Changing a nanobody against an Arm DNA-binding domain protein: questions and predictions

The target is the Arm DNA-binding domain-containing protein from Campylobacterales.

Target sequence: MARTIAPLTNIEIKSAKSKEKDYKLFDGGGLFILVVKSGGKRWRLKYRFNNKEKVLSIGTYPVLSLKDAREIRDNYKNLIAKGIDPIEQKK

Starting nanobody (118 residues, numbered straight along the chain rather than by an antibody scheme): QVQLVEYGGGSVQAGGYLRLSCVASGSTSDIYFVGWYRQAPGKERELVASIFSFGGIIYADSVKGRFTISRDNAKNTVYLQMNSLKPEDTAVYYCAAMLASNLDTAYWGQGTQVTVSS

Backbone model:
């Protein structure tokens, strides 16, 4: 049976605390938030392009909310579907 | 490093309009993201509208169709045109920016008050 990832909630992200090592909380569709041991929460997008796995930095929480990060993920996935690598477009 | 200053706040009657300006100085060519946020008393700060250097734009559902974000790179200014204002739009409005060289840090303006009376 395929494993599924439960979507994040605003409460989970807000209440997440730094640990001794960086850790990830996954929303699905390649979107995750990195909780950094030094403090901070950073949005990332994991995706595949031309048979390579890549990770794109999106920005920082709480400047970018969960809703914002999801909308950006969906926009970038549309670019990927059109054959455009989001890392190259970000420049 | 960037510095942000908001302009254009004030008092207006419901149905009116205001245009806010977020003027950036410093390392402005490195700006990746500019967002407008608002915070009413007793409420959390919320995203109102944002613009990315690549052209992406996000609006909160509560302002879609009424507010428009735009950018004038020659003036290092991001605008928020607020039309059809409602009393629930009353808040302190802040702009924030992130630089492409460090997406882990945000720079904030000091805010400008918008008051919409019925």
């Amino acid at each position: 049976m395929a494993r599924t990832i439960a979507p994040l909630t605003n409460i989970e992200i807000k209440s997440a605390k730094s640990k001794e090592k960086d850790y990830k909380l996954f929303d699905g569709g390649g979107l995750f938030i990195l909780v950094v041991k030094s403090g901070g929460k950073r949005w990332r997008l994991k995706y595949r392009f031309n048979n390579k796995e890549k990770v794109l930095s999106i920005g920082t929480y709480p400047v970018l909310s969960l809703k914002d990060a999801r909308e950006i993920r969906d926009n970038y996935k549309n670019l990927i579907a059109k054959g455009i690598d989001p890392i190259e477009q970000k420049k | 490093q960037v510095q942000l200053v908001e302009y254009g706040g004030g008092s207006v009657q419901a149905g009116g309009y205001l245009r806010l300006s977020c003027v950036a100085s410093g390392s402005t060519s490195d700006i990746y993201f500019v967002g407008w946020y608002r915070q009413a008393p007793g409420k959390e700060r919320e995203l109102v509208a944002s613009i990315f250097s690549f052209g992406g734009i996000i609006y909160a559902d509560s302002v879609k169709g009424r507010f428009t974000i735009s950018r004038d790179n020659a003036k290092n200014t991001v605008y928020l045109q607020m039309n059809s204002l409602k009393p629930e739009d009353t808040a302190v409005y802040y702009c924030a920016a992130m630089l492409a060289s460090n997406l882990d840090t945000a720079y904030w303006g000091q805010g400008t008050q918008v008051t919409v009376s019925s």

Every structure and every binding outcome below is a computer estimate drawn from modelled interfaces; nothing here has been measured in a laboratory.

In the starting design, the nanobody's Ile58, in CDR2, rests against Asp68 and Glu71 on a target helix. Its Met98, in CDR3, touches the target's Gly59, Val63 and Leu64. Comment on whether the Ile58→Asn + Met98→Leu variant favours or disfavours binding to the target, relative to the starting design.

Prediction: It is predicted to favour binding, and becomes the running best. Asn58 now hydrogen-bonds to Asp68 and Glu71 and also touches Lys67, while Leu98 keeps its contact with Val63 and Leu64. A likely reason is that a polar side chain suits this charged helix better than a greasy one. The two changes arrive together, though, so neither can claim the gain alone.

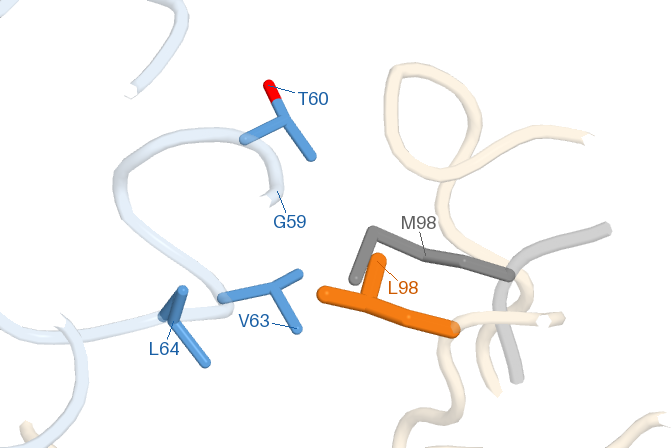
Close-up of Met98→Leu, with the old side chain in gray, the new one in orange, and the target's Gly59, Thr60, Val63 and Leu64 in blue. Dashes in these pictures mark polar contacts in a single prediction; the discussion ignores those that don't recur across predictions.

In the running best, the nanobody's Phe33, in CDR1, lies against the target's Val63, Leu64 and Asp68. Its neighbour Val34 has no steady contact with the target, and Asn58 makes the hydrogen bonds to Asp68 and Glu71 just described. Is binding impaired by Phe33→Tyr + Val34→Met + Asn58→Ile?

Prediction: Yes, binding is predicted to be impaired, so the running best stands. Tyr33 keeps the contacts of Phe33 and adds hydrogen bonds to Asp68 and to the backbone of Val63. Met34 still reaches nothing on the target. Ile58 touches Lys67, Asp68 and Glu71 but cannot hydrogen-bond to them through its side chain, and that loss may be what costs the variant. With three changes made at once, this remains an inference.

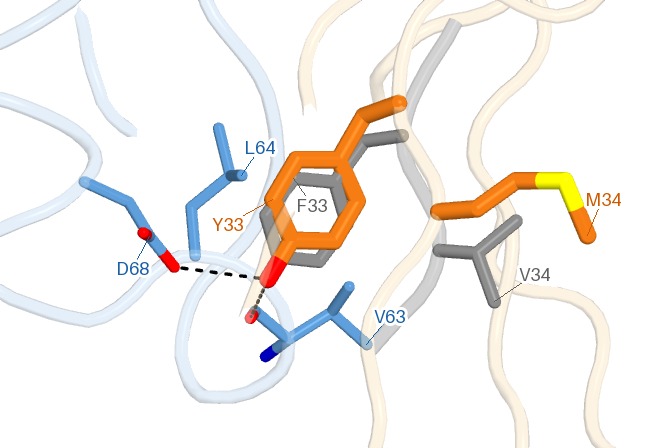
Close-up of Phe33→Tyr and Val34→Met beside the target's Val63, Leu64 and Asp68.

The nanobody's Leu103, in CDR3, touches Ile58 on a target strand, and its backbone hydrogen-bonds with the backbone of the target's Thr60. Assess whether the Leu103→Pro variant is predicted to gain or lose affinity for the target against the running best.

Prediction: It is likely to gain affinity, and becomes the running best. Pro103 touches the target's Ser57 and Ile58, but the backbone hydrogen bond with Thr60 is gone. Elsewhere, the nanobody's Tyr32 now hydrogen-bonds to the backbone of the target's Ile58, and Phe54 reaches Glu71 and Ile72. Against that, Asp104 loses its salt bridge with Arg42, though it keeps the one with Arg44. Proline is still nonpolar, which suits Ile58, but the contacts are a mixture of gains and losses and do not fully explain the improvement.

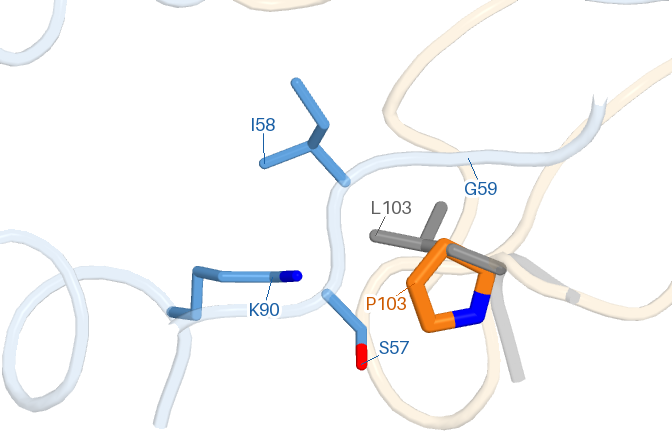
Close-up of Leu103→Pro beside the target's Ser57, Ile58, Gly59 and Lys90.

The nanobody's Gly56, in CDR2, has no side chain to offer and only grazes the target's Glu71. Comment on whether Gly56→Arg favours or disfavours binding to the target, compared with the running best.

Prediction: It does neither; predicted binding is about the same, and the running best is kept. Arg56 lies against Glu71, while the nanobody's Phe52 and Phe54 both give up their contacts with that residue. One inference is that a favourable pairing of opposite charges is offset by what the neighbouring aromatic residues lose.

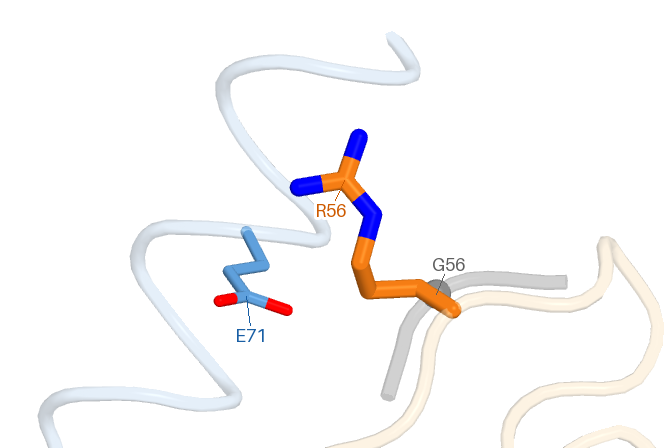
Close-up of Gly56→Arg beside the target's Glu71.

The nanobody's Ser50, at the start of CDR2, is small and polar, and hydrogen-bonds to the target's Asp68. Is binding impaired by Ser50→Lys, relative to the running best?

Prediction: Yes, binding is predicted to be impaired, and the running best stays in place. This happens even though Lys50 forms salt bridges with both Asp68 and Glu71, and Asp104 regains its salt bridge with Arg42. On the other side, Phe33 loses Asp68, while Phe52 and Phe54 lose Glu71. A plausible reading is that the larger side chain disturbs its aromatic neighbours, and that the added charge pairs do not make up for it.

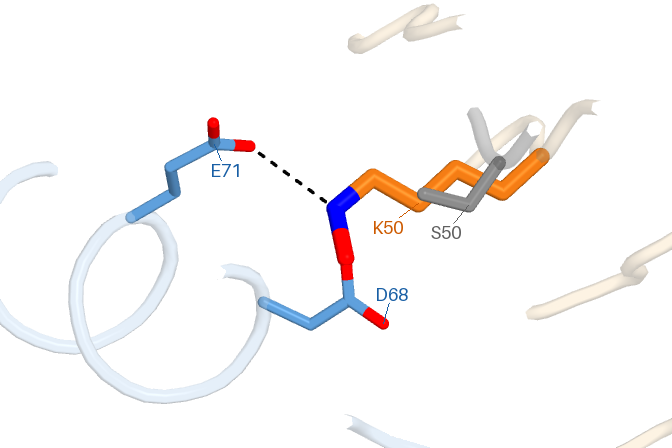
Close-up of Ser50→Lys beside the target's Asp68 and Glu71.

The nanobody's Phe54, in CDR2, touches Glu71, Ile72 and Asn75 along one target helix. Assess whether the Phe54→Tyr variant is predicted to gain or lose affinity for the target against the running best.

Prediction: Likely neither; affinity is expected to hold, and the running best is unchanged. Tyr54 keeps Ile72 and Asn75 but leaves Glu71, and the backbone of the nanobody's Tyr59 gains a hydrogen bond to Lys67. The two side chains are both aromatic and similar in size, which probably explains why so little shifts.

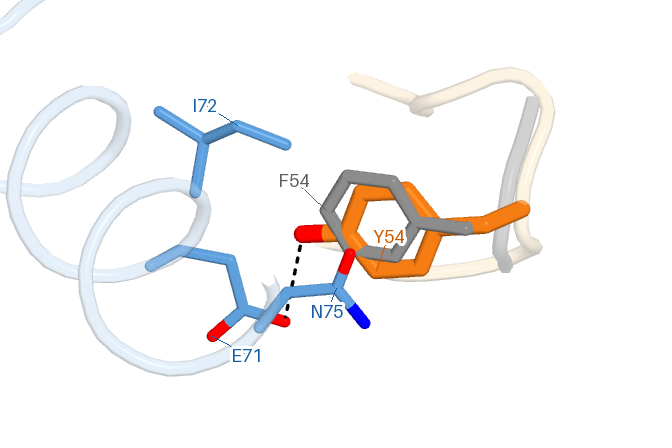
Close-up of Phe54→Tyr beside the target's Glu71, Ile72 and Asn75.

Two CDR3 positions change next. The nanobody's Leu98 sits against Val63 and Leu64 in a target loop, and Asp104 touches Arg42 and forms a salt bridge with Arg44, both on strands. Comment on whether Leu98→Phe + Asp104→Gly favours or disfavours binding to the target, compared with the running best.

Prediction: It is predicted to disfavour binding, and by a wide margin, so the running best remains. The variant's placement on the target is too uncertain for its new contacts to be read. Glycine does remove the negative charge that faced two arginines, which could well hurt, but the bulkier Phe98 may share the blame and the pair cannot be separated here.

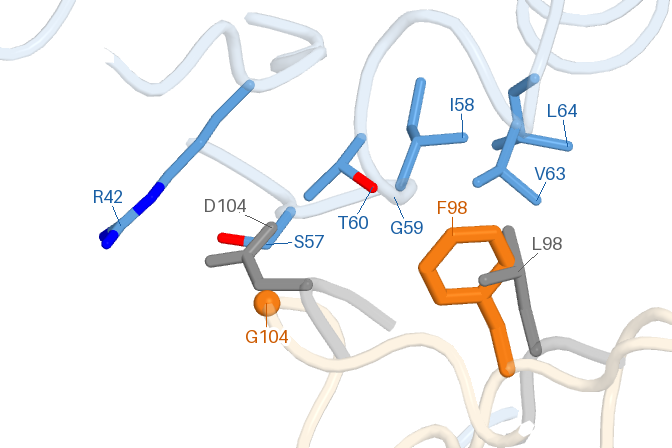
Close-up of Leu98→Phe and Asp104→Gly beside the target's Arg42, Ser57, Ile58, Gly59, Thr60, Val63 and Leu64.

Phe54 again touches the target's Glu71, Ile72 and Asn75, while the nanobody's small Ala106, late in CDR3, sits against Val63. Is binding impaired by Phe54→Tyr + Ala106→Leu, relative to the running best?

Prediction: Yes, it is predicted to be badly impaired, and the running best is retained. No trustworthy arrangement of this complex emerges, so the new contacts cannot be described. Since Phe54→Tyr made little difference by itself, suspicion falls on Ala106→Leu, perhaps because leucine is too large for the space beside Val63. A harmful interplay between the two changes is not excluded.

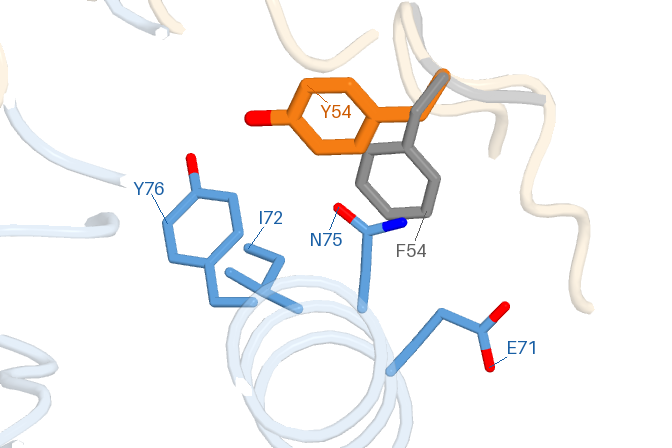
Close-up of Phe54→Tyr, with the variant laid onto the earlier design's pose, beside the target's Glu71, Ile72, Asn75 and Tyr76.

The same Phe54 can be cut back much further. Assess whether the Phe54→Ser variant, which removes the whole aromatic ring from beside the target's Glu71, Ile72 and Asn75, is predicted to gain or lose affinity against the running best.

Prediction: Likely neither; affinity is again expected to hold, and the running best does not change. Ser54 makes no lasting contact with the target. The inference is that the ring's contacts contribute little to predicted binding, even though they look substantial in the model.

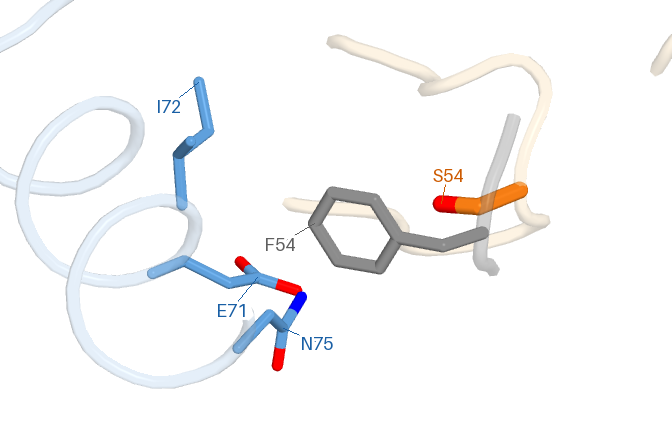
Close-up of Phe54→Ser beside the target's Glu71, Ile72 and Asn75.

Back at the nanobody's Gly56, which just brushes the target's Glu71, the change is now to a different positively charged residue. Comment on whether Gly56→Lys favours or disfavours binding to the target, compared with the running best.

Prediction: It does neither; binding is predicted to be about the same, and the running best is kept. Lys56 rests against Glu71 while Phe52 and Phe54 pull away from it, just as with arginine. Opposite charge again brings the side chain to Glu71, and again this seems to be offset by the neighbours' losses.

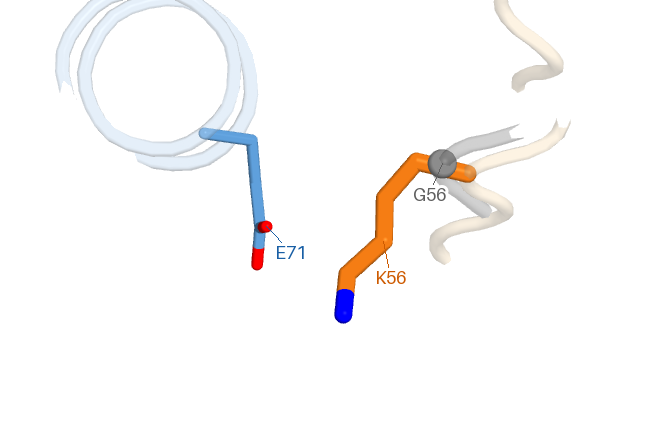
Close-up of Gly56→Lys beside the target's Glu71.

Two CDR2 positions change together: the nanobody's Ser50, hydrogen-bonded to the target's Asp68, and Gly56, close to Glu71 but hardly in contact with it. Is binding impaired by Ser50→Phe + Gly56→Ser, relative to the running best?

Prediction: Yes, predicted binding is severely impaired, and the running best stands. Phe50 touches Asp68 but no longer hydrogen-bonds to it, while Ser56 gains a hydrogen bond to Asn75. Around them, Tyr32 loses Ile72, Phe33 loses Asp68 and Phe52 loses Leu64, though Asp104 recovers its salt bridge with Arg42. A large nonpolar ring facing a negative charge is a likely problem, but the variant does not isolate it.

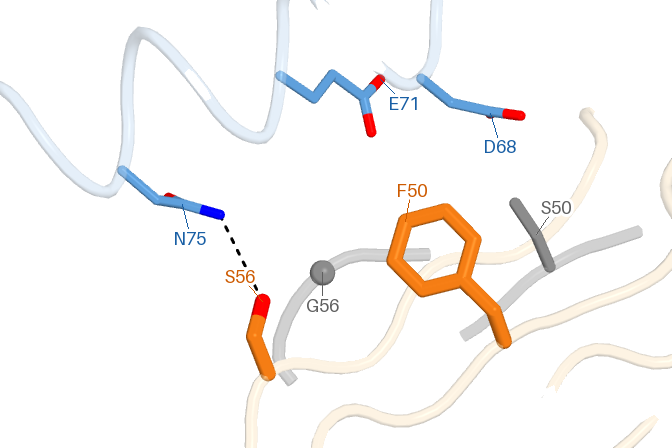
Close-up of Ser50→Phe and Gly56→Ser beside the target's Asp68, Glu71 and Asn75.

Gly56→Ser now appears with a different partner. The nanobody's Ala96, at the base of CDR3, comes only marginally near the target's Val63, and Gly56 has its usual slight contact with Glu71. Assess whether the Gly56→Ser + Ala96→Leu variant is predicted to gain or lose affinity against the running best.

Prediction: It is likely to lose affinity, so the running best is unchanged. Ser56 hydrogen-bonds to Glu71 and Leu96 meets Val63 directly. However, Phe33 and Tyr37 both lose their contacts with Val63, and Ser50 loses its hydrogen bond to Asp68. Perhaps the larger Leu96 takes up space its neighbours had been using, although the two changes are not tested apart.

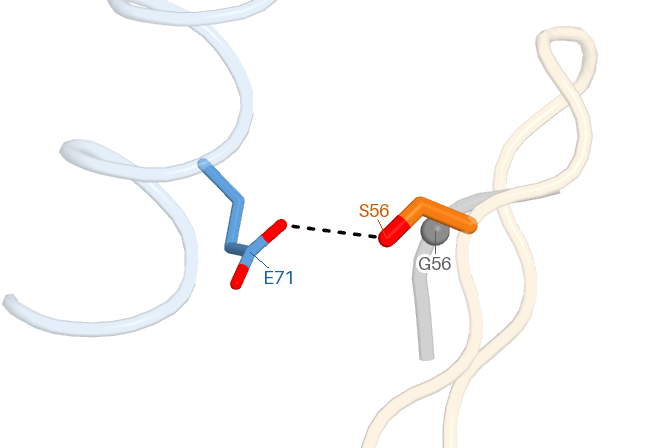
Close-up of Gly56→Ser beside the target's Glu71.

The nanobody's Phe33, in CDR1, touches the target's Val63, Leu64 and Asp68. Comment on whether Phe33→Trp, a change to a larger aromatic residue, favours or disfavours binding to the target, compared with the running best.

Prediction: It is predicted to disfavour binding, and the running best remains. Trp33 keeps all three contacts and adds a hydrogen bond to Asp68, while Tyr37 gains one to the backbone of Pro62. On contacts alone this looks like an improvement, so they do not explain the loss. The extra bulk of tryptophan may be a poor fit, but that is only a guess.

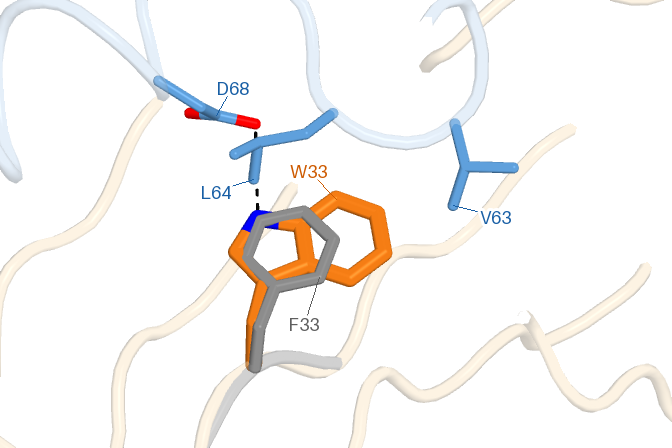
Close-up of Phe33→Trp beside the target's Val63, Leu64 and Asp68.

The nanobody's Asn58, in CDR2, touches the target's Lys67 and hydrogen-bonds to Asp68. Is binding impaired by Asn58→Phe, relative to the running best?

Prediction: Yes, binding is predicted to be strongly impaired, and the running best is retained. Phe58 still touches Lys67 but has no hydrogen bond to Asp68, and Phe54 loses Glu71. As this is a single change, the loss belongs to position 58. The likely reason is that a bulky, nonpolar ring replaces a polar side chain in charged surroundings.

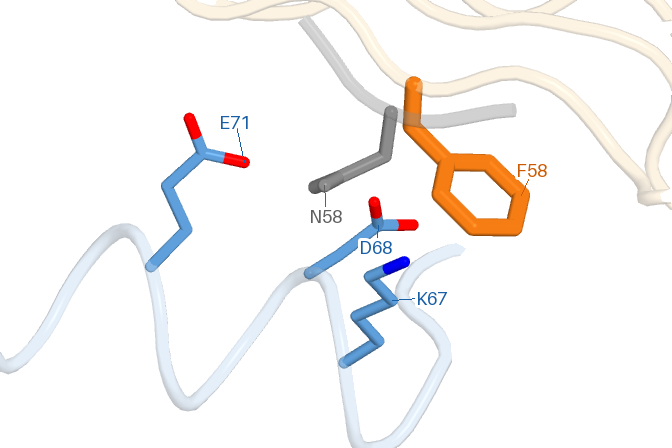
Close-up of Asn58→Phe beside the target's Lys67, Asp68 and Glu71.

The nanobody's Ala100, in CDR3, touches Lys90 on a target helix, and its backbone hydrogen-bonds to that same lysine. Assess whether the Ala100→Ile variant is predicted to gain or lose affinity against the running best.

Prediction: Likely neither; affinity is expected to hold, and the running best is unchanged. Ile100 still touches Lys90, but the backbone hydrogen bond is absent, while Asp104 regains its salt bridge with Arg42. A lost polar contact and a regained charge pair may roughly cancel.

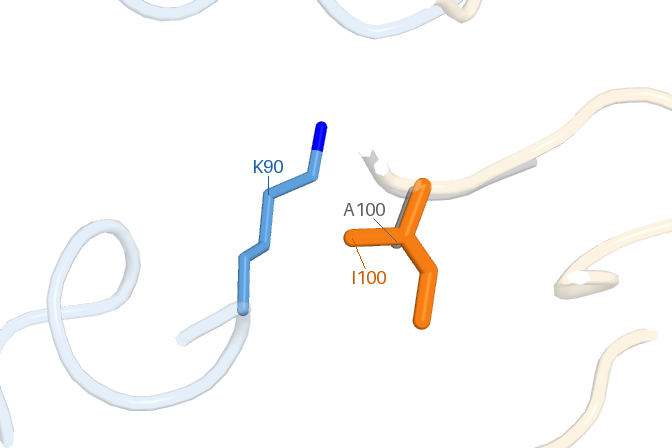
Close-up of Ala100→Ile beside the target's Lys90.

The nanobody's Leu98, in CDR3, rests against the target's Val63 and Leu64. Comment on whether Leu98→Thr, a change to a smaller and more polar residue, favours or disfavours binding to the target, compared with the running best.

Prediction: It does neither; predicted binding is about the same, and the running best is kept. Thr98 has only marginal contact with Val63 and Leu64. Meanwhile the backbone of Tyr59 gains a hydrogen bond to Lys67, and Asp104 regains its salt bridge with Arg42. These polar gains may make up for the weaker nonpolar contact.

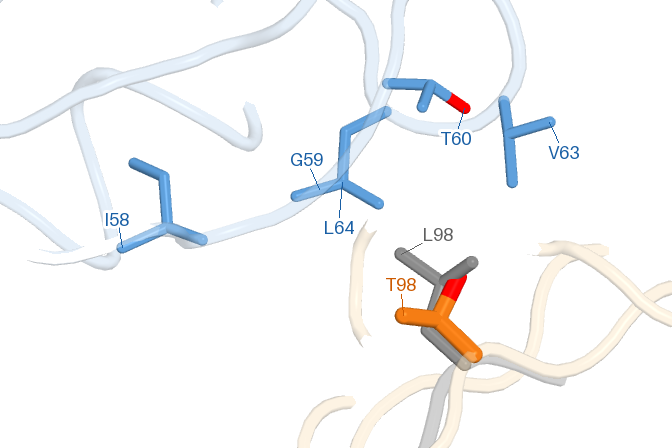
Close-up of Leu98→Thr beside the target's Ile58, Gly59, Thr60, Val63 and Leu64.

Three CDR2 positions change at once. The nanobody's Ser50 hydrogen-bonds to the target's Asp68, while Gly56 and Ile57 each have only a slight contact with Glu71. Is binding impaired by Ser50→Arg + Gly56→Ser + Ile57→Tyr, relative to the running best?

Prediction: Yes, it is predicted to be greatly impaired, and the running best stands. Arg50 forms a salt bridge with Asp68, and Asp104 regains the one with Arg42, but Ser56 and Tyr57 have no steady contact with the target. Tyr32 loses both its hydrogen bond to the backbone of the target's Ile58 and its contact with Ile72, and Phe33 loses Asp68. The larger side chains may disturb these neighbours, though which change does the damage is unresolved.

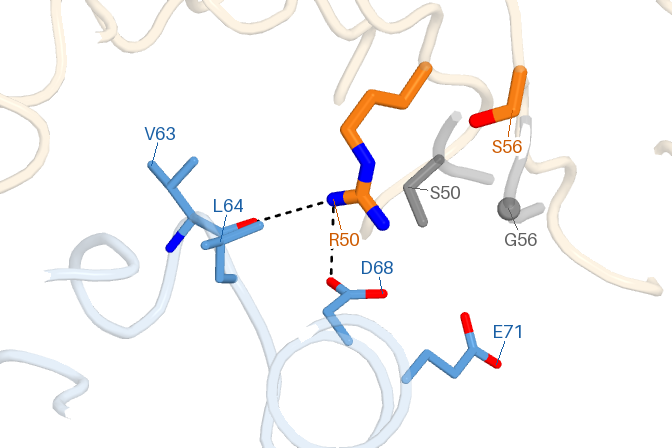
Close-up of Ser50→Arg and Gly56→Ser beside the target's Val63, Leu64, Asp68 and Glu71.

The nanobody's Ile57, in CDR2, is at the edge of contact with the target's Glu71, and Leu98, in CDR3, sits against Val63 and Leu64. Assess whether the Ile57→Val + Leu98→Arg variant is predicted to gain or lose affinity against the running best.

Prediction: It is likely to lose a great deal of affinity, so the running best remains. The model does not settle on a dependable placement, and the new contacts are therefore unknown. Setting a positive charge against the nonpolar Val63 and Leu64 is the more obvious liability, since isoleucine and valine are so alike, but the two changes are not separated.

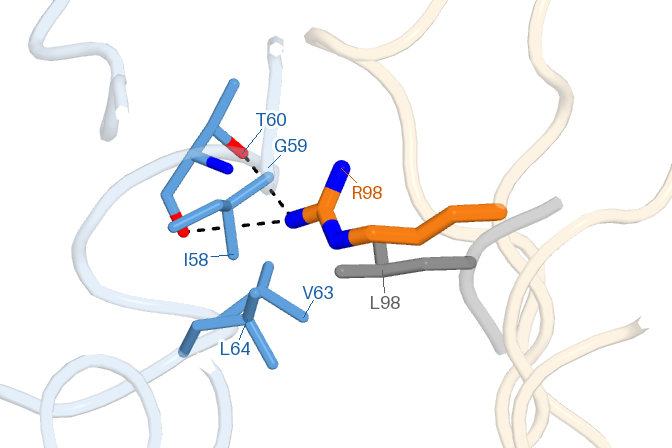
Close-up of Leu98→Arg beside the target's Ile58, Gly59, Thr60, Val63 and Leu64.

The nanobody's Phe52, in CDR2, touches the target's Leu64, Asp68, Glu71 and Ile72. Gly56 has its slight contact with Glu71, and Asp104, in CDR3, touches Arg42 and forms a salt bridge with Arg44. Comment on whether Phe52→Thr + Gly56→Ser + Asp104→Glu favours or disfavours binding to the target, compared with the running best.

Prediction: It is predicted to favour binding, and becomes the running best. Glu104 forms salt bridges with both Arg42 and Arg44 and a hydrogen bond to Ser57. Thr52 keeps only Ile72, Ser56 lies at the margin of Glu71 and Asn75, and Phe54 shifts from Glu71 and Ile72 to Tyr76. Glutamate has the same charge as aspartate on a longer side chain, which may help it engage both arginines. The three changes come together, so the gain cannot be assigned to one.

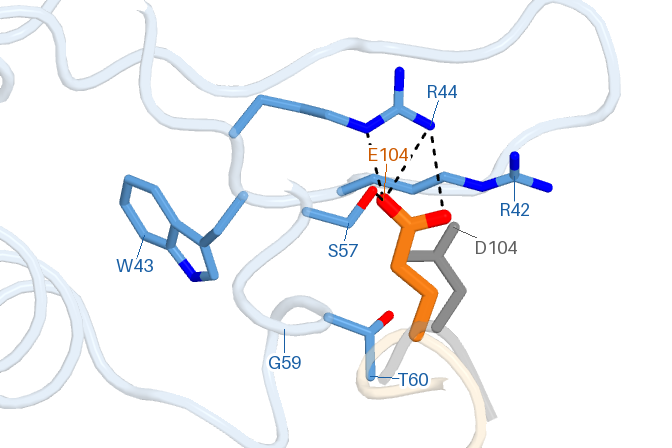
Close-up of Asp104→Glu beside the target's Arg42, Trp43, Arg44, Ser57, Gly59 and Thr60.

That last variant is the overall best. It differs from the starting design by Phe52→Thr, Gly56→Ser, Ile58→Asn, Met98→Leu, Leu103→Pro and Asp104→Glu, and is predicted to bind far better than the start. Whether it binds in reality is unknown.

Final nanobody sequence: QVQLVEYGGGSVQAGGYLRLSCVASGSTSDIYFVGWYRQAPGKERELVASITSFGSINYADSVKGRFTISRDNAKNTVYLQMNSLKPEDTAVYYCAALLASNPETAYWGQGTQVTVSS

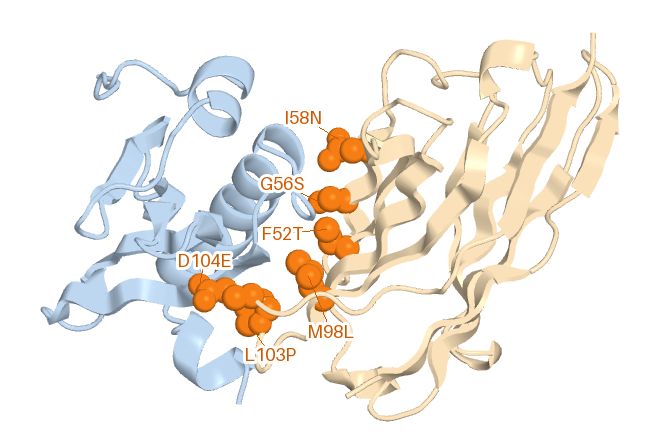
The whole final complex, with the target in pale blue, the nanobody in pale orange, and the side chains that differ from the start shown as orange spheres.

What, then, does this target want from a binder? Facing the helix with Lys67, Asp68 and Glu71, the predictions favour small or modest polar side chains. Asn58 is the clearest case: phenylalanine alone there is strongly disfavoured, and isoleucine appears only in the weaker member of each comparison, always with other changes. Ser50 is best left alone. Lysine by itself is unfavourable despite its salt bridges, and phenylalanine and arginine both occur in much poorer combinations. Matching charge is therefore not enough on this helix.

Facing Arg42 and Arg44, the predictions favour an acidic residue at position 104. Glutamate belongs to the best design and glycine to a much poorer one, though both came with other changes. At 103, proline is favoured over leucine on its own evidence.

Around Val63 and Leu64, the predictions favour Phe33 over tryptophan, while tyrosine was tried only in company. Leucine serves well at 98, yet threonine does about equally well, so that contact is forgiving; phenylalanine and arginine there appear only in much poorer combinations. Extra bulk at 96 and 106 is best avoided, with some doubt, since neither leucine was tested alone.

Other positions look tolerant. Phe54 accepts tyrosine or serine, Ala100 accepts isoleucine, and Gly56 accepts arginine or lysine, all with little predicted effect. Serine at 56 occurs in both better and poorer combinations, and threonine at 52 only in the best one, so their own contributions remain open. The broad lesson is that a new contact is not a gain in itself: the predictions favour changes that suit the local chemistry without disturbing the neighbours.